# Mutating a minibinder against the DUF4952 domain-containing protein of Budvicia aquatica

Target sequence: MRWRLSLLLLSLTSMVNAADCPNTLAEFGPVPSIITLKNCEHIESGQEHFITNYLVSGKNAAQAEKWLQERFDMKPLYYLCCGWEPVDRSDFRQNRDGRGHYLDKISNQYYDITMTSGETLTNERSQWPSIPQFFISVTWYPEGAI

Starting binder: SMVVSALYKILKRLMEKNDDGSYSAEFEFNDRRYYIIWEKDGTVHLYLILDDGTLVPLGSFDLLREAVEFLVENN

All structures and binding outcomes here are computer predictions, not measurements.

## Leu64→His and Arg65→Lys

Is the predicted effect of the binder mutations Leu64→His and Arg65→Lys on affinity enhancing, neutral or detrimental?

Result: Detrimental. In the starting binder, both helix 2 residues hydrogen-bond to target Glu119 through their backbone. The mutant has no reliably modelled pose, so neither mutation can be singled out. The starting binder remains the baseline, the best design so far.

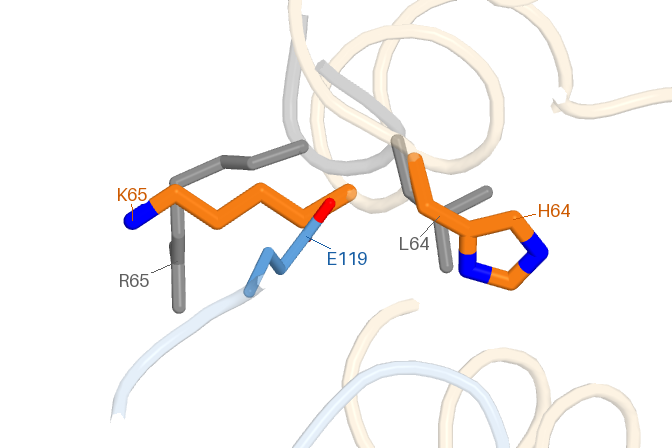
Leu64→His and Arg65→Lys near target Glu119, with old side chains gray, new ones orange and target residues blue. These views use one predicted model apiece and draw its polar contacts as dashes; some don't hold up in repeat predictions, and the text doesn't count them.

## Lys9→His and Arg65→Gln

Should a mutant with Lys9→His and Arg65→Gln be a priority to make?

Result: Yes; predicted binding rises. In helix 1, binder Lys9 lies near the similarly positive target Arg99, whereas His9 grazes target Glu85 and Asp97. Binder position 65 keeps its backbone bond to target Glu119, and binder Lys12 gains a hydrogen bond to the backbone of target Cys81. Less charge repulsion is a plausible cause, though the mutations are not separated. Both enter the baseline.

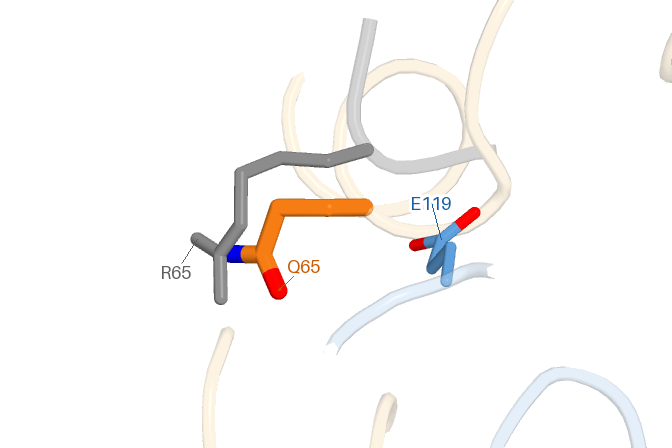
Arg65→Gln beside target Glu119.

## Met15→Tyr

If I introduce Met15→Tyr, does predicted binding go down?

Result: Yes, it drops. The binder's loop residue Met15 rests against target Cys81, and the mutant cannot be placed with confidence. A flexible methionine may fit this spot better than a rigid ring. Met15 stays.

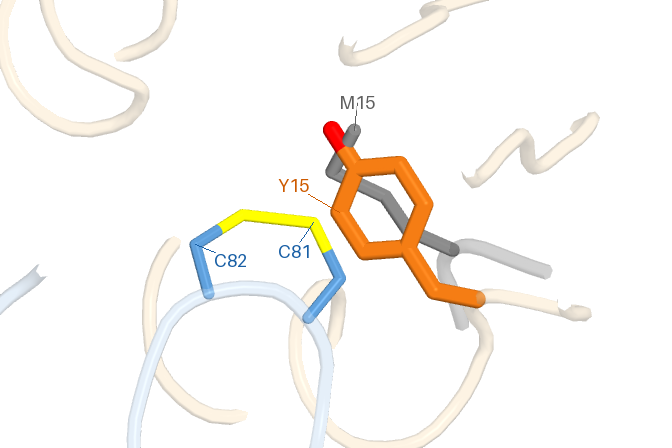
Met15→Tyr beside target Cys81 and Cys82.

## Arg13→Gln

What consequence does Arg13→Gln have for predicted binding?

Result: It becomes much weaker. From helix 1, binder Arg13 lies against target Leu80, forms a salt bridge with target Glu85 and hydrogen-bonds to the backbone of target Asn95. The mutant's pose is uncertain, but shorter, neutral glutamine cannot supply the salt bridge, which probably contributes. Arg13 stays.

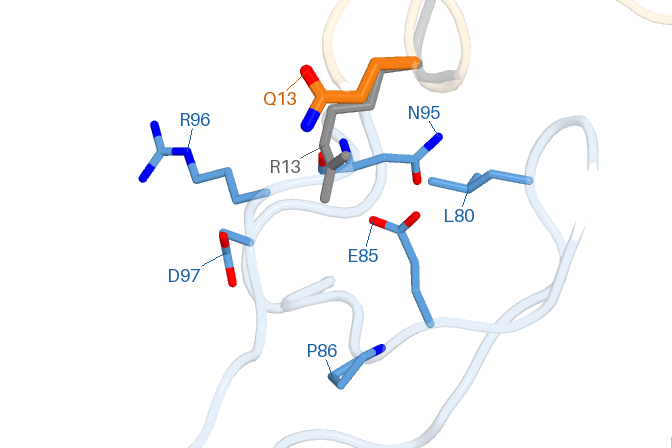
Arg13→Gln laid onto the baseline's pose, near target Leu80, Glu85 and Asn95.

## Arg13→Glu and Trp38→Leu

How would you classify the modelled effect of Arg13→Glu with Trp38→Leu: enhancing, neutral or detrimental?

Result: Detrimental, so the baseline stands. No dependable pose emerges. Glutamate would bring a negative charge toward target Glu85, while leucine replaces the broad strand 3 ring that covers target Cys81, Cys82 and Leu121. Either mutation could be responsible.

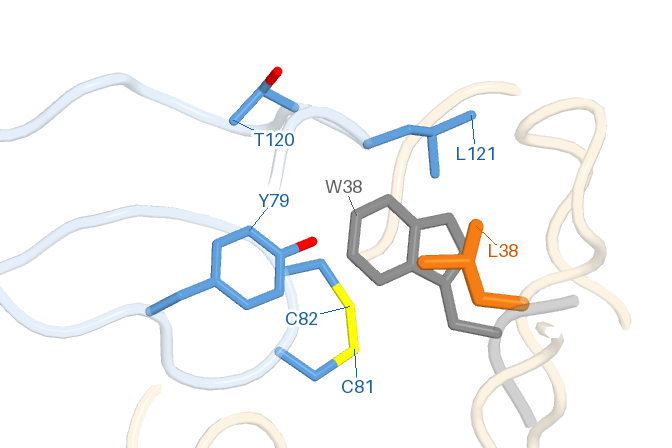
Trp38→Leu near target Tyr79, Cys81, Cys82 and Leu121.

## Asn30→Met and Glu39→Gln

Should I prioritize Asn30→Met with Glu39→Gln?

Result: Yes; binding is predicted to rise, and both join the baseline. Binder loop position 30 has no consistent target contact before or after, and position 39 in strand 3 only brushes target Leu121 either way. The contacts do not explain the gain.

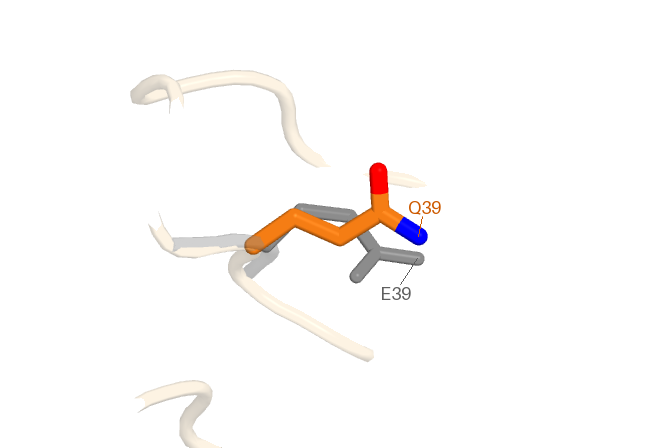
Glu39→Gln, with no target residue close enough to draw.

## Trp38→Arg

Does computed binding go down if I introduce Trp38→Arg?

Result: No, it goes up sharply. Binder Arg38 still lies against target Cys81 and Cys82, gives up the packing with target Leu121 and adds a hydrogen bond to target Tyr79. Its hydrocarbon stem seems to stand in for the ring while its polar tip finds a partner. The gain comes even though binder Lys12 loses its bond to the target Cys81 backbone and its packing against target Glu85. Arg38 enters the baseline.

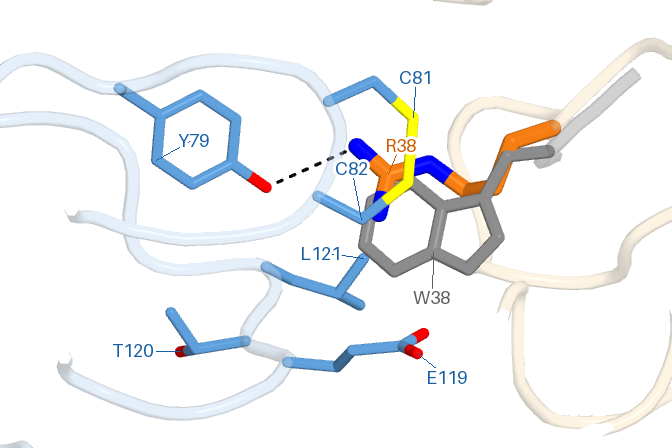
Trp38→Arg among target Tyr79, Cys81, Cys82 and Leu121.

## Tyr8→Arg

What does Tyr8→Arg do to predicted binding?

Result: Essentially nothing. In helix 1, binder Tyr8 both hydrogen-bonds to and leans on target Glu119. Arginine substitutes a salt bridge, while binder Lys12 gains a bond to the target Gly83 backbone and packing against target Glu85. The exchange appears even, so a new charge pair need not be an improvement. Tyr8 stays.

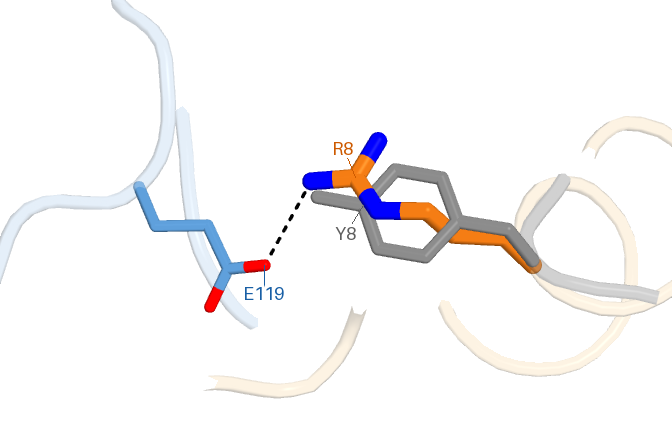
Tyr8→Arg beside target Glu119.

## Arg13→His and Leu64→Asn

Are Arg13→His and Leu64→Asn together enhancing, neutral or detrimental for predicted affinity?

Result: Strongly detrimental. Binder His13 still touches target Leu80 but loses the salt bridge to target Glu85 and the contacts with target Asn95. Binder Asn64 keeps the backbone bond to target Glu119 but loses leucine's packing against target Cys82. Binder Tyr23 also parts from target Tyr79. The damage may come from both mutations, and neither is kept.

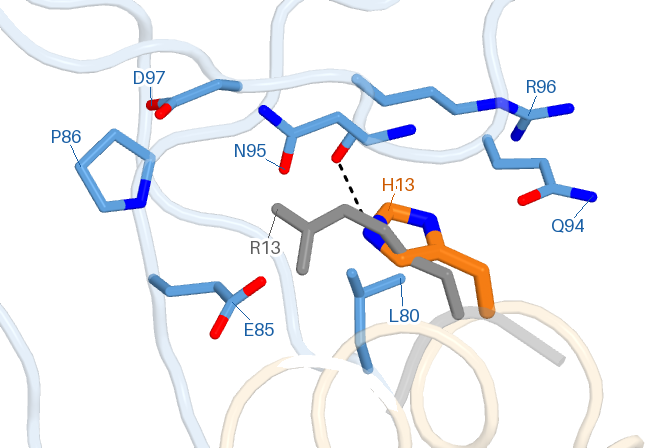
Arg13→His near target Leu80, Glu85 and Asn95.

## Leu64→Phe

Does Leu64→Phe deserve priority when choosing binders to make?

Result: No; predicted binding falls. Like leucine, binder Phe64 touches target Cys82 and bonds through its backbone to target Glu119, so the contacts leave the drop unexplained. The larger ring may simply fit less comfortably. Leu64 stays.

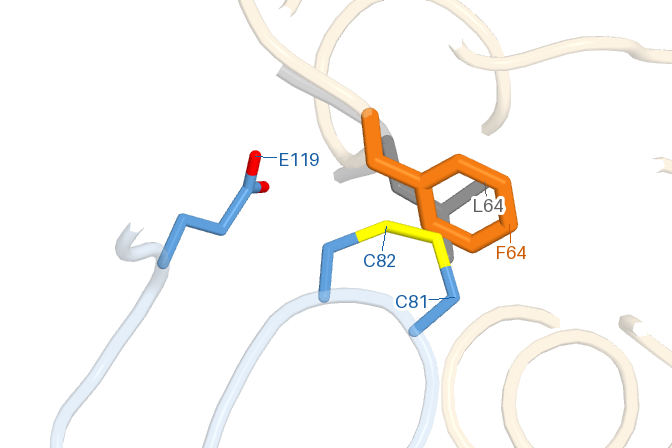
Leu64→Phe beside target Cys81, Cys82 and Glu119.

## Lys12→Tyr

If I introduce Lys12→Tyr, is binding expected to go down?

Result: Yes, steeply. In helix 1, binder Lys12 runs along target Leu80 and Cys81 and forms a salt bridge with target Glu85. Tyrosine touches target Leu80, Cys82, Gly83 and Glu85 and hydrogen-bonds to the Gly83 backbone, but has no charge. Elsewhere binder Met2 meets target Ser45, while binder Arg13 and Arg38 lose packing against target Leu80 and Cys81, respectively. The new contacts apparently cannot repay the lost salt bridge and disturbed neighbours. Lys12 stays.

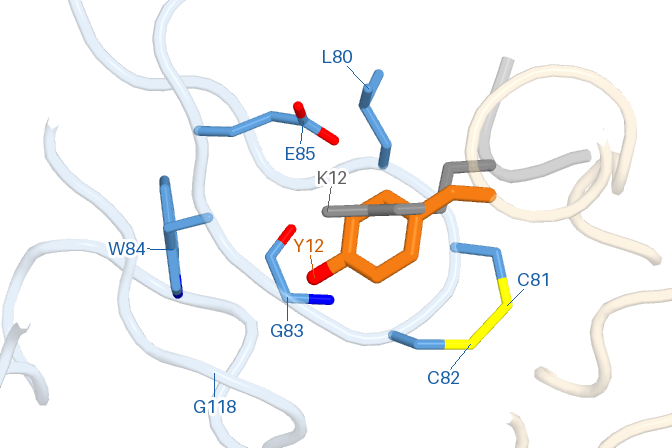
Lys12→Tyr among target Leu80, Cys81, Cys82, Gly83 and Glu85.

## Gln65→Arg and Glu66→Asp

What consequence do Gln65→Arg and Glu66→Asp have for modelled binding?

Result: None to speak of, and the baseline stands. Binder position 65 bonds to target Glu119 through its backbone with either side chain, and position 66 has no lasting target contact. Restoring arginine at no evident cost hints, without proof, that Lys9→His drives the gain seen with Arg65→Gln.

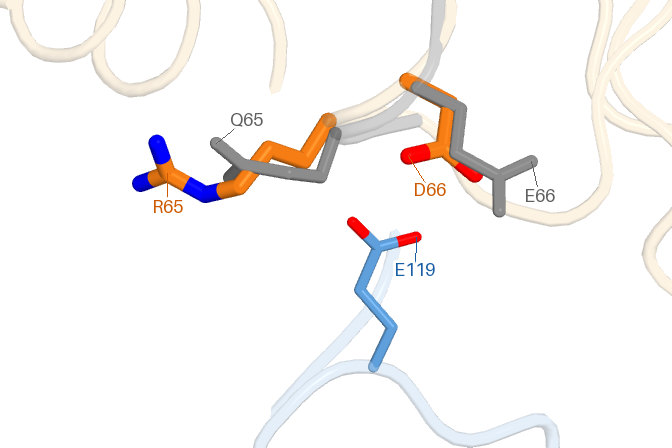
Gln65→Arg and Glu66→Asp near target Glu119.

## Arg38→Leu and Asp41→Trp

Is the computed effect of Arg38→Leu with Asp41→Trp enhancing, neutral or detrimental?

Result: Highly detrimental, and neither is kept. The mutant has no trustworthy pose. Leucine cannot reproduce the hydrogen bond from binder Arg38 to target Tyr79, a likely cost. Tryptophan also adds bulk at a binder loop position that only skims target Leu121, and may share the blame.

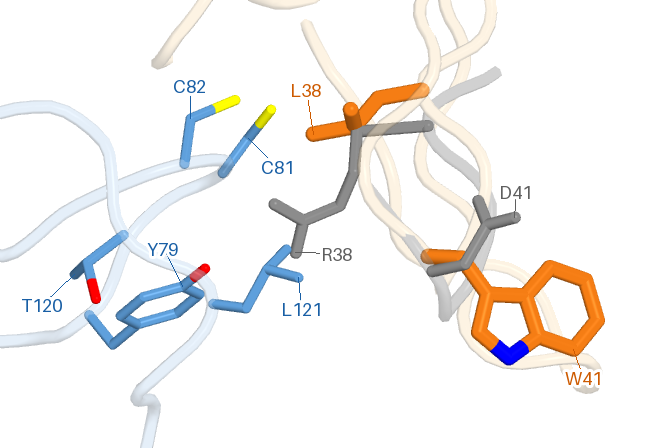
Arg38→Leu and Asp41→Trp near target Tyr79, Cys81, Cys82 and Leu121.

## Arg38→Tyr and Leu64→Val

Should I put Arg38→Tyr with Leu64→Val high on the list to make?

Result: No; predicted binding falls greatly. Binder Tyr38 touches target Cys82 and Leu121 but lacks arginine's contacts with target Tyr79 and Cys81. Binder Val64 keeps its backbone bond and leans on target Glu119 instead of Cys82. Binder Lys12 gains a backbone bond with target Cys81, and binder Tyr23 reaches target Cys82 and Leu121, evidently without compensating. Either mutation may contribute, and the baseline stands.

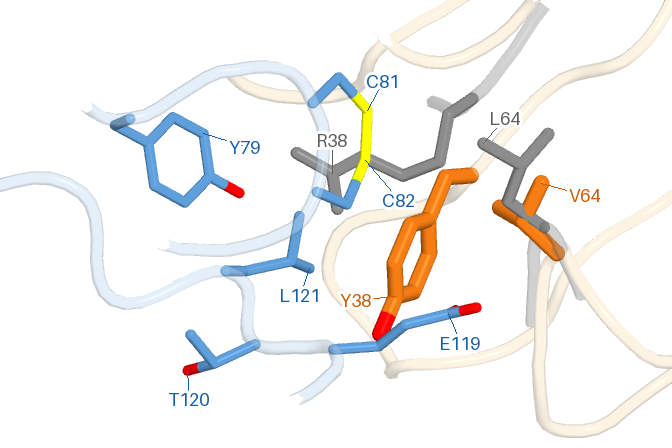
Arg38→Tyr and Leu64→Val among target Tyr79, Cys81, Cys82, Glu119 and Leu121.

## Asp41→Glu

So if I introduce Asp41→Glu, does predicted binding go down?

Result: No, it holds about steady. Both acidic side chains make only glancing contact with target Leu121, so a little extra length at the rim seems to matter little. Asp41 stays.

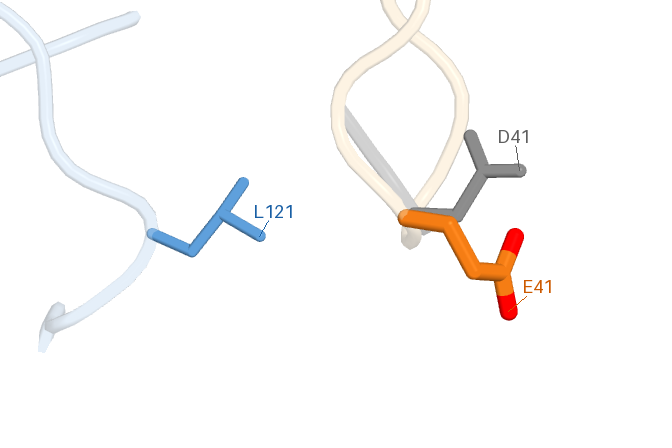
Asp41→Glu beside target Leu121.

## Tyr23→Trp and Gly42→Ile

What do Tyr23→Trp and Gly42→Ile do to computed binding?

Result: It becomes weaker, and neither is kept. In strand 2, binder Trp23 retains tyrosine's packing against target Tyr79 and Cys81. In strand 4, binder Ile42 settles against target Leu121, which glycine hardly reaches. Binder Lys12 adds bonds to the backbones of target Leu80 and Gly83 and packing against target Glu85. These added contacts do not account for the loss; the extra bulk might strain the binder.

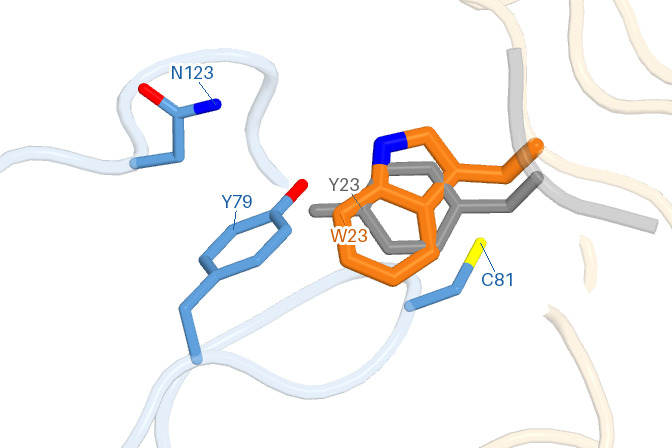
Tyr23→Trp near target Tyr79, Cys81 and Asn123.

## Asp41→Thr and Leu64→Phe

Would you class Asp41→Thr with Leu64→Phe as enhancing, neutral or detrimental for predicted affinity?

Result: Detrimental, so the baseline stands. Both positions keep their contacts, but binder Tyr8 loses its packing against target Glu119. Leu64→Phe is unfavorable alone, which makes it the likelier cause.

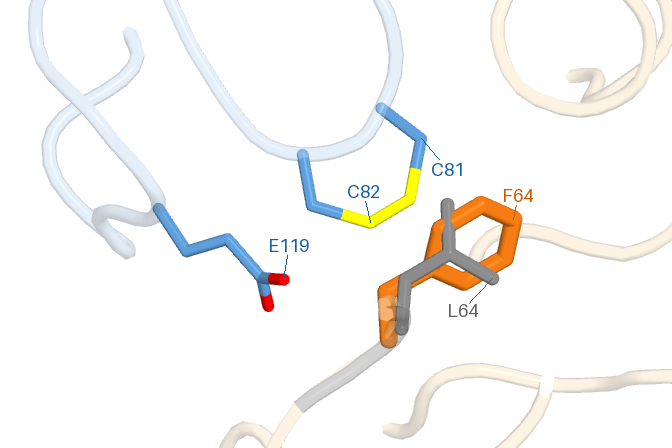
Leu64→Phe near target Cys81, Cys82 and Glu119.

## The best design and what this target wants

The best design carries Lys9→His, Asn30→Met, Trp38→Arg, Glu39→Gln and Arg65→Gln. It is predicted to bind far better than the starting binder, with a confidently modelled interface.

Final binder: SMVVSALYHILKRLMEKNDDGSYSAEFEFMDRRYYIIRQKDGTVHLYLILDDGTLVPLGSFDLLQEAVEFLVENN

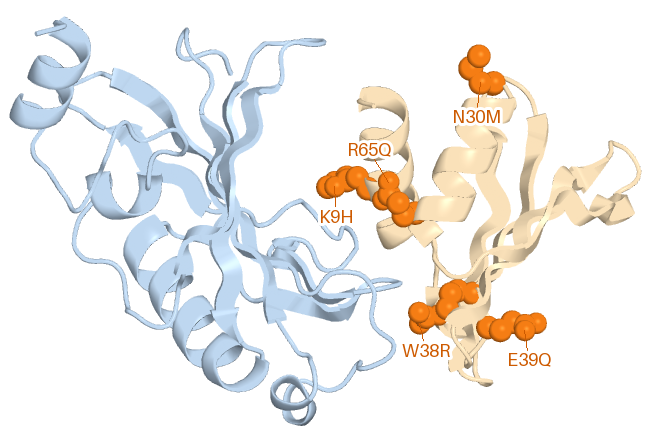
The final complex, with the target pale blue, the binder pale orange and side chains that differ from the start as orange spheres.

The predictions favor a binder that covers the target's Tyr79–Cys82 stretch with side chains that can both pack and make polar bonds. Binder Lys12 and Arg13 supply long, positive side chains that lie against target Leu80 and pair with target Glu85. Binder Arg38 covers target Cys81 and Cys82 and hydrogen-bonds to target Tyr79. Around those cysteines, the models prefer the binder's flexible Met15 and aliphatic Leu64, with Tyr23 alongside.

Target Glu119 is held by the binder's backbone at positions 64 and 65 and by position 8, where tyrosine and arginine serve about equally. Binder position 65 appears to accept glutamine or arginine, and position 41 either acid.

The predictions argue against removing the positive side chains at binder positions 12, 13 and 38, putting aromatic rings at 12, 15 or 64, and, more tentatively, placing a positive charge at 9 near target Arg99. Extra contacts alone do not ensure stronger predicted binding.